# Varying an antibody Fv against YfbV

The target is the UPF0208 membrane protein YfbV from Rheinheimera.

Target sequence: MRTDVGHTLQLGVVYSQTWPRLQELNLMFPENRVIRLTLLLKMWMPPLAVLSVCVQLQYFGSSYLWSALACGLFMLALPLQGYFWLGVRSQSQLPPAVSHWYQDIRAQMQQAGVQVPQAATGKPCYADLANVLQSALRQLDKAFFHHWF

Starting Fv, numbered sequentially along each chain: VH: DVQLQESGPSLVKPSQTLSLTCSVTGDSVGLYSWSWIRKFPGNRLEYMGYVNFFGITFYNPSLKSRISITRDTSKNQYYLDLNSVTTEDTATYYCANMQRDYWGQGTLVTVSA VL: DIVLTQSPATLSVTPGNSVSLSCRASQSVKKYLHWYQQKSHESPRLLIKYGSRRESGIPSRFRGRGRGTRFRLSINSVETEDFGMYFCQQIFSRPLTFGGGTKLEIK

Backbone model:
């Protein structure tokens, strides 16, 4: 069960790298907004945490050391929360409307004569959708999406 | 099972707004992209535009300043509004789902004074 | 806009004979071309997807071929129910466009 947190974070990193960077998807899904925010937190939270500790010790004295470190550690944890959310999201089942859309994309890829990622065992999840979208973008041009976006 | 039915006026005066309704039964408007297509006298087809399952619309540039496509998922209907019509807008209007090859019967709309 | 030019505009044929309809695009649409049939007083019906794939329920006498700018729809042994208008449609780029149509009529 402790390895479940590490595995979920790894799934989140993979999902953040799999999800396509199409502007049309930004209108329908939060994934690119969450990925962008998580990357910004990963970039900026470490230096801000150091600054926060330094400022708190300067203005409130060394007796605040443990409080300042706790605040800094919370700030360092924020990008991990982003990746954890993405990991949990990636394994979540698709809503019915999105699941229909996922199956339609797969059917249209078959009709276009390209390789289709293997069907999910059971109900599809967001990771399955990301794989299908990425595969469609790599094998087909934007014309493939003109009926779905 | 799935049926699309166009409804609206058969005669519209120039400069008015043409408004049509497509009622969908047997499937949900919220699940797919839904289109409007018109056929002019002389058998020319024109793809007017569509609304996708997220409610985002795409219009033919030749119509973009005059056309509006909307939907109401609670009534399971979607709508066409075409502003400032002229006699050149006389055509048979179809609602359609191009992904599943669902078409309405078509409704002839004549624009004349 | 991609212009689709269909030829011939009218094709007269005796039932039982074979015909071929042409659709030419002003620029490459790769395989992103569909064929529709519209009989008198009916709505259009999809016949062929992606240049060559028959839609389910379409008889095998309908065959499509072509890629890029030139596409053909062939009907082997035309039946009386096959007469009507035939349109090609490109789905390669927005706006989606239709060809001018070919009328298939009894000779």
């Amino acid at each position: 069960m402790r390895t479940d947190v590490g595995h979920t974070l790894q799934l989140g990193v993979v999902y953040s790298q799999t999800w396509p960077r199409l502007q049309e998807l930004n209108l329908m899904f939060p994934e690119n907004r969450v990925i962008r925010l998580t990357l910004l937190l990963k970039m900026w939270m470490p230096p801000l945490a150091v600054l926060s500790v330094c400022v708190q010790l300067q203005y409130f004295g060394s007796s605040y050391l443990w409080s300042a470190l706790a605040c800094g550690l919370f700030m360092l944890a924020l990008p991990l929360q982003g990746y954890f959310w993405l990991g949990v999201r990636s394994q979540s089942q698709l809503p019915p409307a999105v699941s229909h859309w996922y199956q339609d994309i797969r059917a249209q890829m078959q009709q276009a004569g390209v390789q289709v990622p293997q069907a999910a065992t059971g109900k599809p999840c967001y990771a399955d959708l990301a794989n299908v979208l990425q595969s469609a973008l790599r094998q087909l041009d934007k014309a493939f999406f003109h009926h779905w976006f | 099972d799935v049926q699309l039915q166009e409804s609206g006026p058969s005669l519209v005066k120039p400069s008015q707004t043409l408004s049509l309704t497509c009622s969908v039964t047997g499937d949900s408007v919220g699940l797919y992209s839904w289109s409007w297509i018109r056929k002019f006298p002389g058998n020319r087809l024109e793809y007017m535009g569509y609304v996708n399952f997220f409610g985002i619309t795409f219009y033919n540039p030749s119509l973009k300043s005059r056309i509006s496509i909307t939907r109401d998922t609670s009534k399971n209907q979607y709508y066409l509004d075409l502003n400032s019509v002229t006699t050149e807008d006389t055509a048979t209007y179809y609602c359609a789902n191009m992904q599943r090859d669902y078409w309405g019967q078509g409704t002839l709309v004549t624009v004349s004074a | 806009d991609i212009v689709l030019t269909q030829s011939p505009a009218t094709l007269s044929v005796t039932p039982g004979n074979s015909v071929s309809l042409s659709c030419r695009a002003s620029q490459s649409v790769k395989k992103y071309l569909h064929w529709y049939q519209q009989k008198s007083h009916e709505s259009p019906r999809l016949l062929i997807k992606y240049g060559s794939r028959r839609e389910s329920g379409i008889p095998s006498r309908f065959r499509g071929r072509g890629r890029g700018t030139r596409f053909r729809l062939s009907i082997n042994s035309v039946e009386t129910e096959d007469f009507g208008m035939y349109f090609c449609q490109q789905i390669f780029s927005r706006p989606l466009t239709f060809g001018g149509g070919t009328k298939l009529e009894i000779k």

Every structure and outcome here comes from computer prediction, and none has been confirmed by experiment.

## 1. VH G30S and VH F54Y

VH G30, in CDR-H1, has no steady contact with the target. VH F54, in CDR-H2, rests against the target's M28 and F29. Is a variant with both substitutions predicted to gain or lose affinity?

It gains in the model and becomes the incumbent, the best design so far. VH S30 grazes target A97, and VH I56 picks up target M28. VH Y54 gives up F29 but stays against M28 and hydrogen-bonds to its backbone. Adding a polar anchor while keeping the ring plausibly helps, though the substitutions are not tested separately.

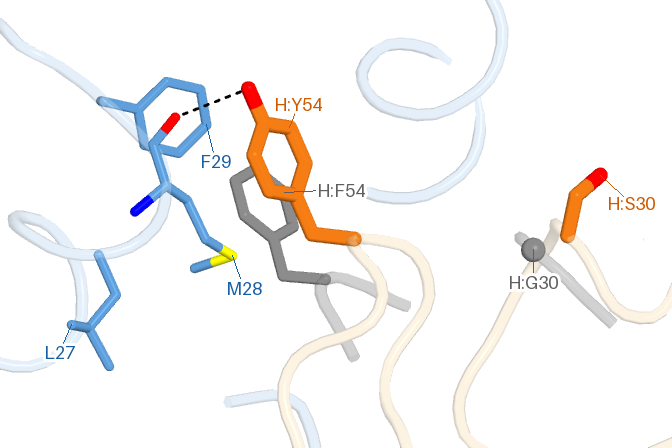
VH F54Y and G30S near target L27, M28 and F29, with old side chains in gray, new ones in orange and target residues in blue. Throughout, dashed lines are the polar contacts of just the one model drawn; only those that persist from model to model count as bonds in the text.

## 2. VH Y32F

VH Y32, in CDR-H1, lies against target D104. Does removing its hydroxyl enhance predicted binding?

No, it reduces predicted binding, and the incumbent stays. The model cannot place this variant with confidence, so there are no reliable contacts to explain the loss.

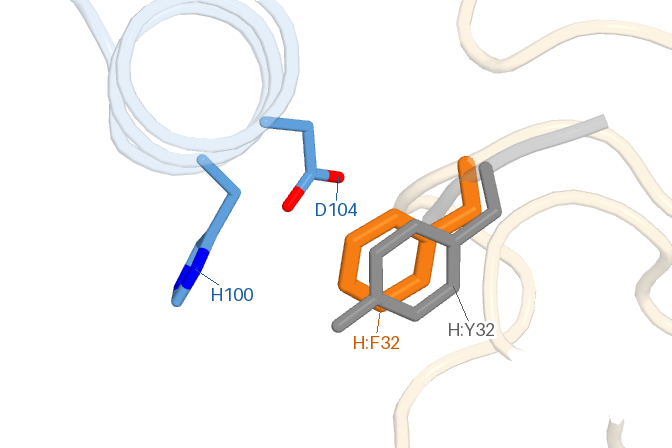
VH Y32F with target H100 and D104.

## 3. VH I56R and VL Y50T

VH I56, in CDR-H2, sits against target L27 and M28. VL Y50, in CDR-L2, hydrogen-bonds to target Q108 and covers Q111 and A112. How is modelled binding affected by this pair?

Negatively, by a wide margin, and both are dropped. No trustworthy pose emerges. Arginine brings charge to a greasy patch, while threonine lacks tyrosine's reach, so either could be responsible.

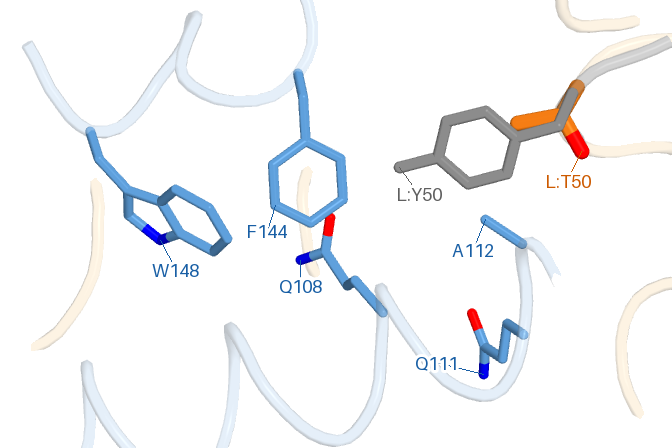
VL Y50T with target Q108, Q111, A112, F144 and W148.

## 4. VH L31Y

VH L31, in CDR-H1, touches A97 and H100 on a target helix. Does tyrosine here gain or lose predicted affinity?

It gains, and the variant is the new incumbent. VH Y31 keeps those contacts and extends to target P96. The broader ring probably covers more of the helix, and proline is a good packing partner for aromatics.

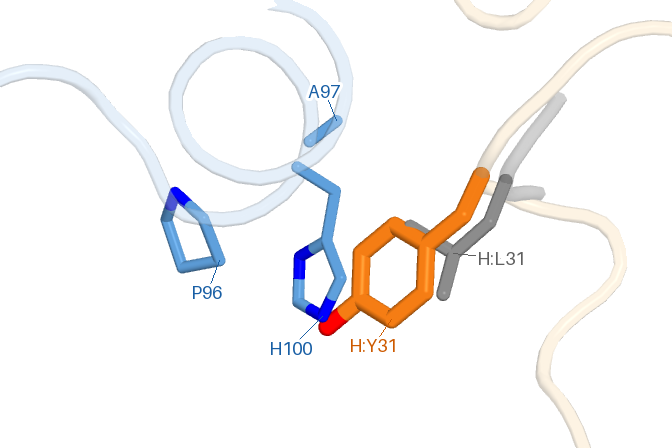
VH L31Y with target P96, A97 and H100.

## 5. VH F53T with VL Y50R, R53P and S93D

VH F53, in CDR-H2, nestles among target M28, A97, V98, W101 and W148. VL Y50 contacts target Q108, Q111 and A112, while VL R53 hydrogen-bonds to the Q111 backbone. VL S93, in CDR-L3, brushes target H146. Does this variant enhance computed binding?

No, computed binding falls sharply, and the incumbent stands. The pose is too uncertain to read. Losing aromatic rings on both chains is a plausible cause, but proline could also distort CDR-L2.

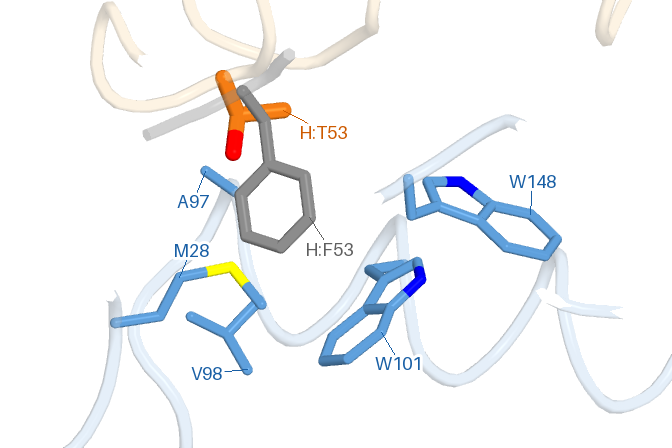
VH F53T, overlaid on the earlier design's pose, with target M28, A97, V98, W101 and W148.

## 6. VH Y32Q

VH Y32 now leans on target H100 as well as D104. How does glutamine here affect predicted binding?

It doesn't, really, and tyrosine stays. VH Q32 only skims D104, while the backbone of VH Q99, in CDR-H3, gains a hydrogen bond to target Q108. That bond may offset the lost packing.

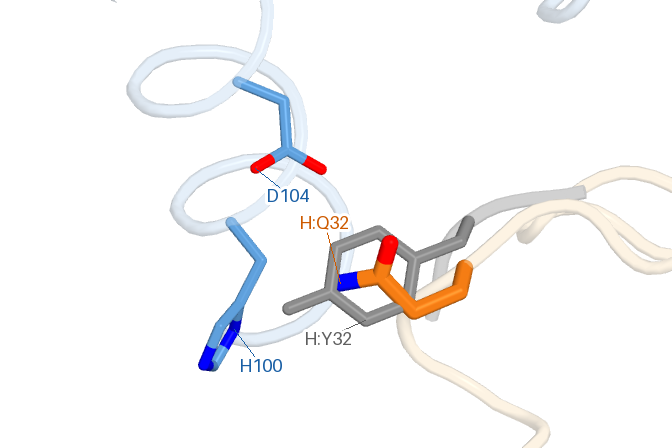
VH Y32Q with target H100 and D104.

## 7. VH S33T

VH S33, in CDR-H1, hydrogen-bonds to the backbone of target H147. Does an extra methyl group gain or lose affinity in the model?

It gains predicted affinity, and the variant takes over. VH T33 loses that bond and only lightly touches target H147 and W148, but the surroundings shift. VL Y32 now hydrogen-bonds to target D141, VL Y50 bonds to H147, and VL R94 meets F149. Meanwhile, VH Y50 and VL R94 lose their bonds to the H146 backbone, and VH Y54 leaves V98. The benefit seems to come from reseating the interface.

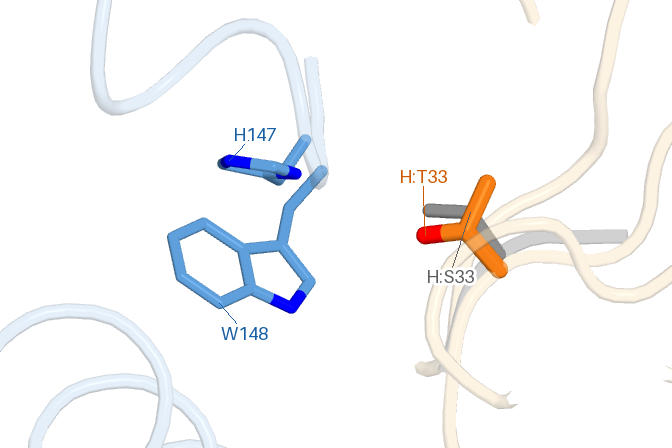
VH S33T with target H147 and W148.

## 8. VH N52P, F53L and I56W with VL S93R

In CDR-H2, VH N52 hydrogen-bonds to the backbone of target W148, VH F53 contacts target M28, A97, W101 and W148, and VH I56 covers target L27 and M28. VL S93 grazes target H146. Do these substitutions enhance predicted binding?

No, they reduce it greatly, and none is kept. The model finds no convincing pose. Proline cannot donate asparagine's hydrogen bond, and so much reshaping may disrupt the loop, but no single cause is isolated.

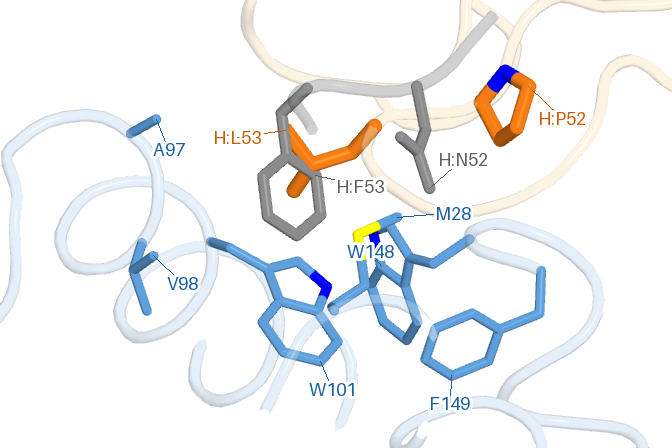
VH F53L and N52P with target M28, A97, V98, W101, W148 and F149.

## 9. VL R53I

VL R53, in CDR-L2, lies along target Q111 and hydrogen-bonds to its backbone. How is modelled binding affected by isoleucine?

Hardly at all, so the incumbent remains. VL I53 settles against target A112, and VL Y50 loses its bond to target Q108. Nonpolar contact apparently makes up for the lost bonds, suggesting that the charge is dispensable.

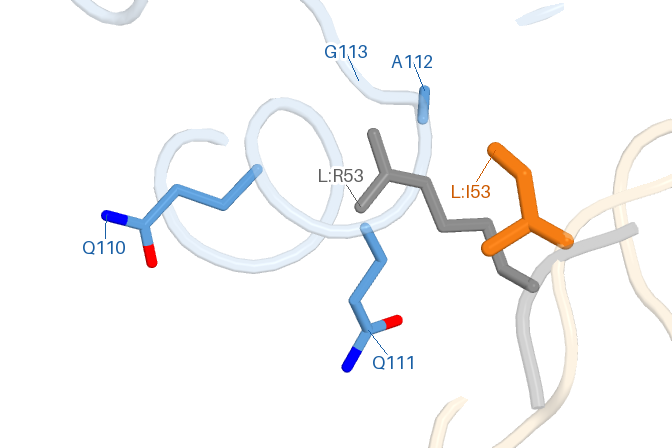
VL R53I with target Q110, Q111, A112 and G113.

## 10. VH V29S and Y32F with VL I91G and F92Y

VH V29 makes no steady contact, and VH Y32 rests on target D104. In CDR-L3, VL I91 touches target H147 and VL F92 touches target A143, and both use their backbones to hydrogen-bond to H146. Is this variant expected to gain or lose affinity?

It gains in the prediction and becomes the incumbent. VH F32 now sits among target V98, W101 and W148, a hydrophobic cluster well suited to phenylalanine. VH F53 shifts from target M28 and W101 toward P95. VH Y31 leaves target A97, VH Y54 regains F29, and the VH S30 backbone bonds to H100.

VH S29 still has no steady contact, VL G91 barely reaches the target, and VL Y92 keeps its predecessor's contacts. Since VH Y32F lost ground alone, its new seat probably depends on the accompanying substitutions or those kept since variant 2.

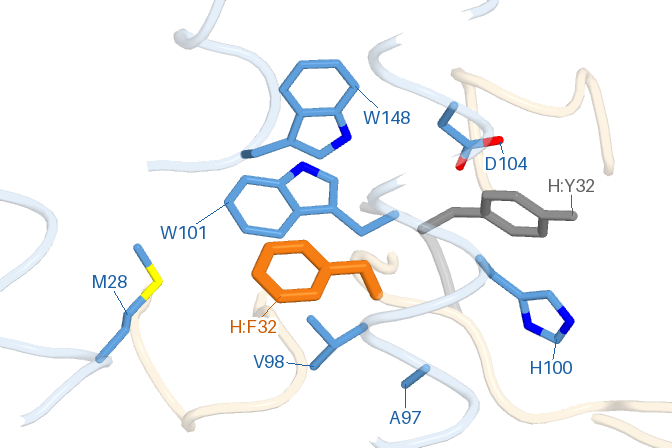
VH Y32F with target M28, A97, V98, H100, W101, D104 and W148.

## 11. VH F32V and VH Y50R

VH F32 contacts target V98, W101 and W148. VH Y50, in CDR-H2, lies across target H147, W148 and F149 and hydrogen-bonds to the F149 backbone. Does this pair enhance computed binding?

No, computed binding weakens, and the incumbent holds. VH V32 no longer reaches V98, and VH R50 keeps only the F149 interactions. VH F53 slides back to target M28 and W101, and the VH S30 bond to H100 disappears. Reduced packing from either lost ring could explain the decline.

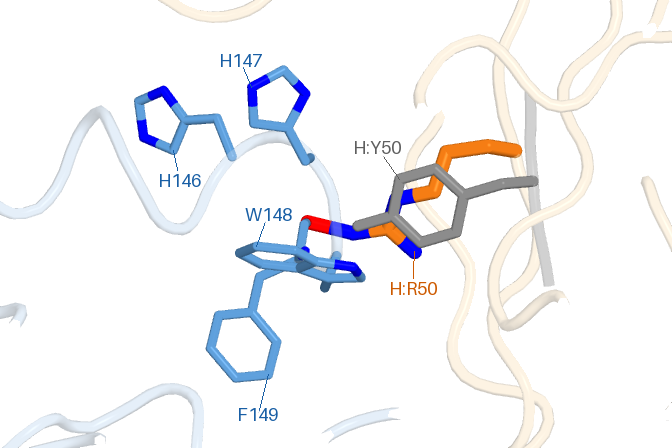
VH Y50R with target H146, H147, W148 and F149.

## 12. VL K31N, Y32M, R53I and P95N

In CDR-L1, VL K31 hydrogen-bonds to the backbone of target A112, while VL Y32 bonds to target D141 and touches A143 and F144. VL R53 rests on target Q111, and VL P95, in CDR-L3, has no steady contact. How is predicted binding affected?

Positively, and all four are carried forward. VL M32 keeps A143 and F144, a reasonable setting for a flexible nonpolar side chain, and VL I53 stays on Q111. Neither asparagine makes steady contact. VH S30 gains packing on target A97 and VH Y50 recovers its H146 bond, but several VL contacts vanish, including those to A112. The contacts do not clearly explain the gain.

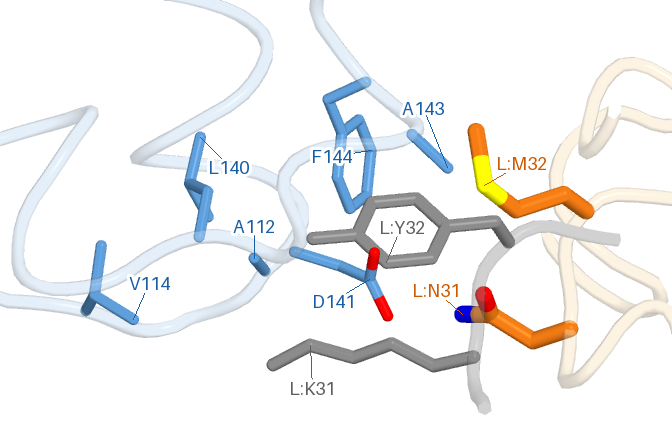
VL Y32M and K31N with target A112, V114, L140, D141, A143 and F144.

## 13. VH S30N and F32I with VL I53R and R94A

VH S30 contacts target A97 and H100, and VH F32 occupies the hydrophobic cluster. VL I53 touches target Q111. VL R94, in CDR-L3, lies against target H146 and hydrogen-bonds to the F149 backbone. Does this variant gain or lose modelled affinity?

It loses heavily in the model and is discarded, with no dependable pose. Removing the VH F32 ring or the long VL R94 side chain seems likelier to matter than restoring VL R53, which earlier incumbents tolerate.

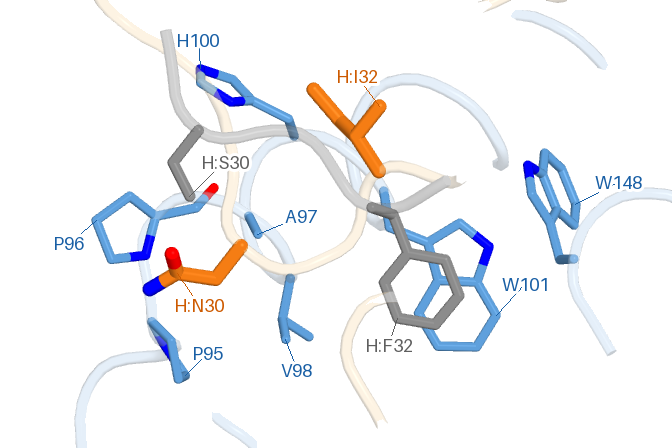
VH F32I and S30N, overlaid on the earlier design's pose, with target P95, P96, A97, V98, H100, W101 and W148.

## 14. VH Y31S, F32Y and Y54F with VL I53R

VH Y31 rests on target H100, VH F32 on target V98, W101 and W148, and VH Y54 on target M28, F29 and V98. VL I53 meets target Q111. Does this variant enhance predicted binding?

No, predicted binding drops steeply, and the incumbent stays. The docking is again uncertain. Serine gives up the ring that helped in variant 4, and a hydroxyl at VH 32 may fit poorly in the cluster, though these effects cannot be separated.

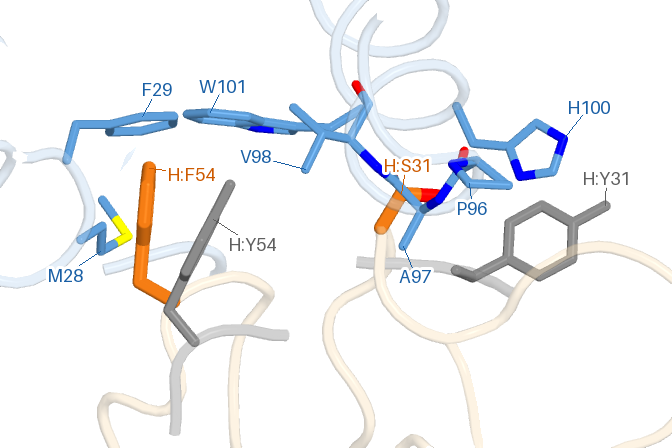
VH Y54F and Y31S, overlaid on the earlier design's pose, with target M28, F29, P96, A97, V98, H100 and W101.

## What the predictions favor

Variant 12 is the best overall, with a confidently modelled interface and far better predicted binding than the start. It carries VH V29S, G30S, L31Y, Y32F, S33T and F54Y, plus VL K31N, Y32M, R53I, I91G, F92Y and P95N.

Final Fv: VH: DVQLQESGPSLVKPSQTLSLTCSVTGDSSSYFTWSWIRKFPGNRLEYMGYVNFYGITFYNPSLKSRISITRDTSKNQYYLDLNSVTTEDTATYYCANMQRDYWGQGTLVTVSA VL: DIVLTQSPATLSVTPGNSVSLSCRASQSVKNMLHWYQQKSHESPRLLIKYGSIRESGIPSRFRGRGRGTRFRLSINSVETEDFGMYFCQQGYSRNLTFGGGTKLEIK

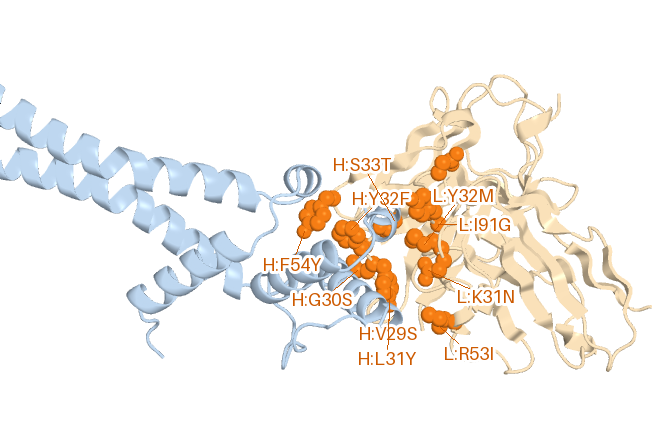
The final complex, with the target in pale blue, the binder in pale orange and side chains that differ from the start as orange spheres.

The predictions favor aromatic coverage of the target's P95 to W101 stretch by VH Y31, F32 and F53, with VH Y54 and the nonpolar VH I56 over target L27 to F29. The target's tail, H146 to F149, takes backbone hydrogen bonds from VH Y50, VH N52 and VL R94. VH Y31 and T33 have the cleanest support, since each helps as a lone substitution, whereas VH F32 depends on context.

Salt bridges from VH R100 to target D104 and from VL K30 to target D141 appear in both the starting and final designs, though neither is tested. VL Y50 supplies a ring for target F144 and a hydrogen bond to Q108, while VL 53 accepts arginine or isoleucine.

The predictions argue against giving up the rings at VH 31, 50 and 53 or VL 50, shrinking VH F32 once it is seated, putting charge or bulk at VH 56, and truncating VL R94. These warnings come from combined substitutions, so the blame on any one position remains an inference.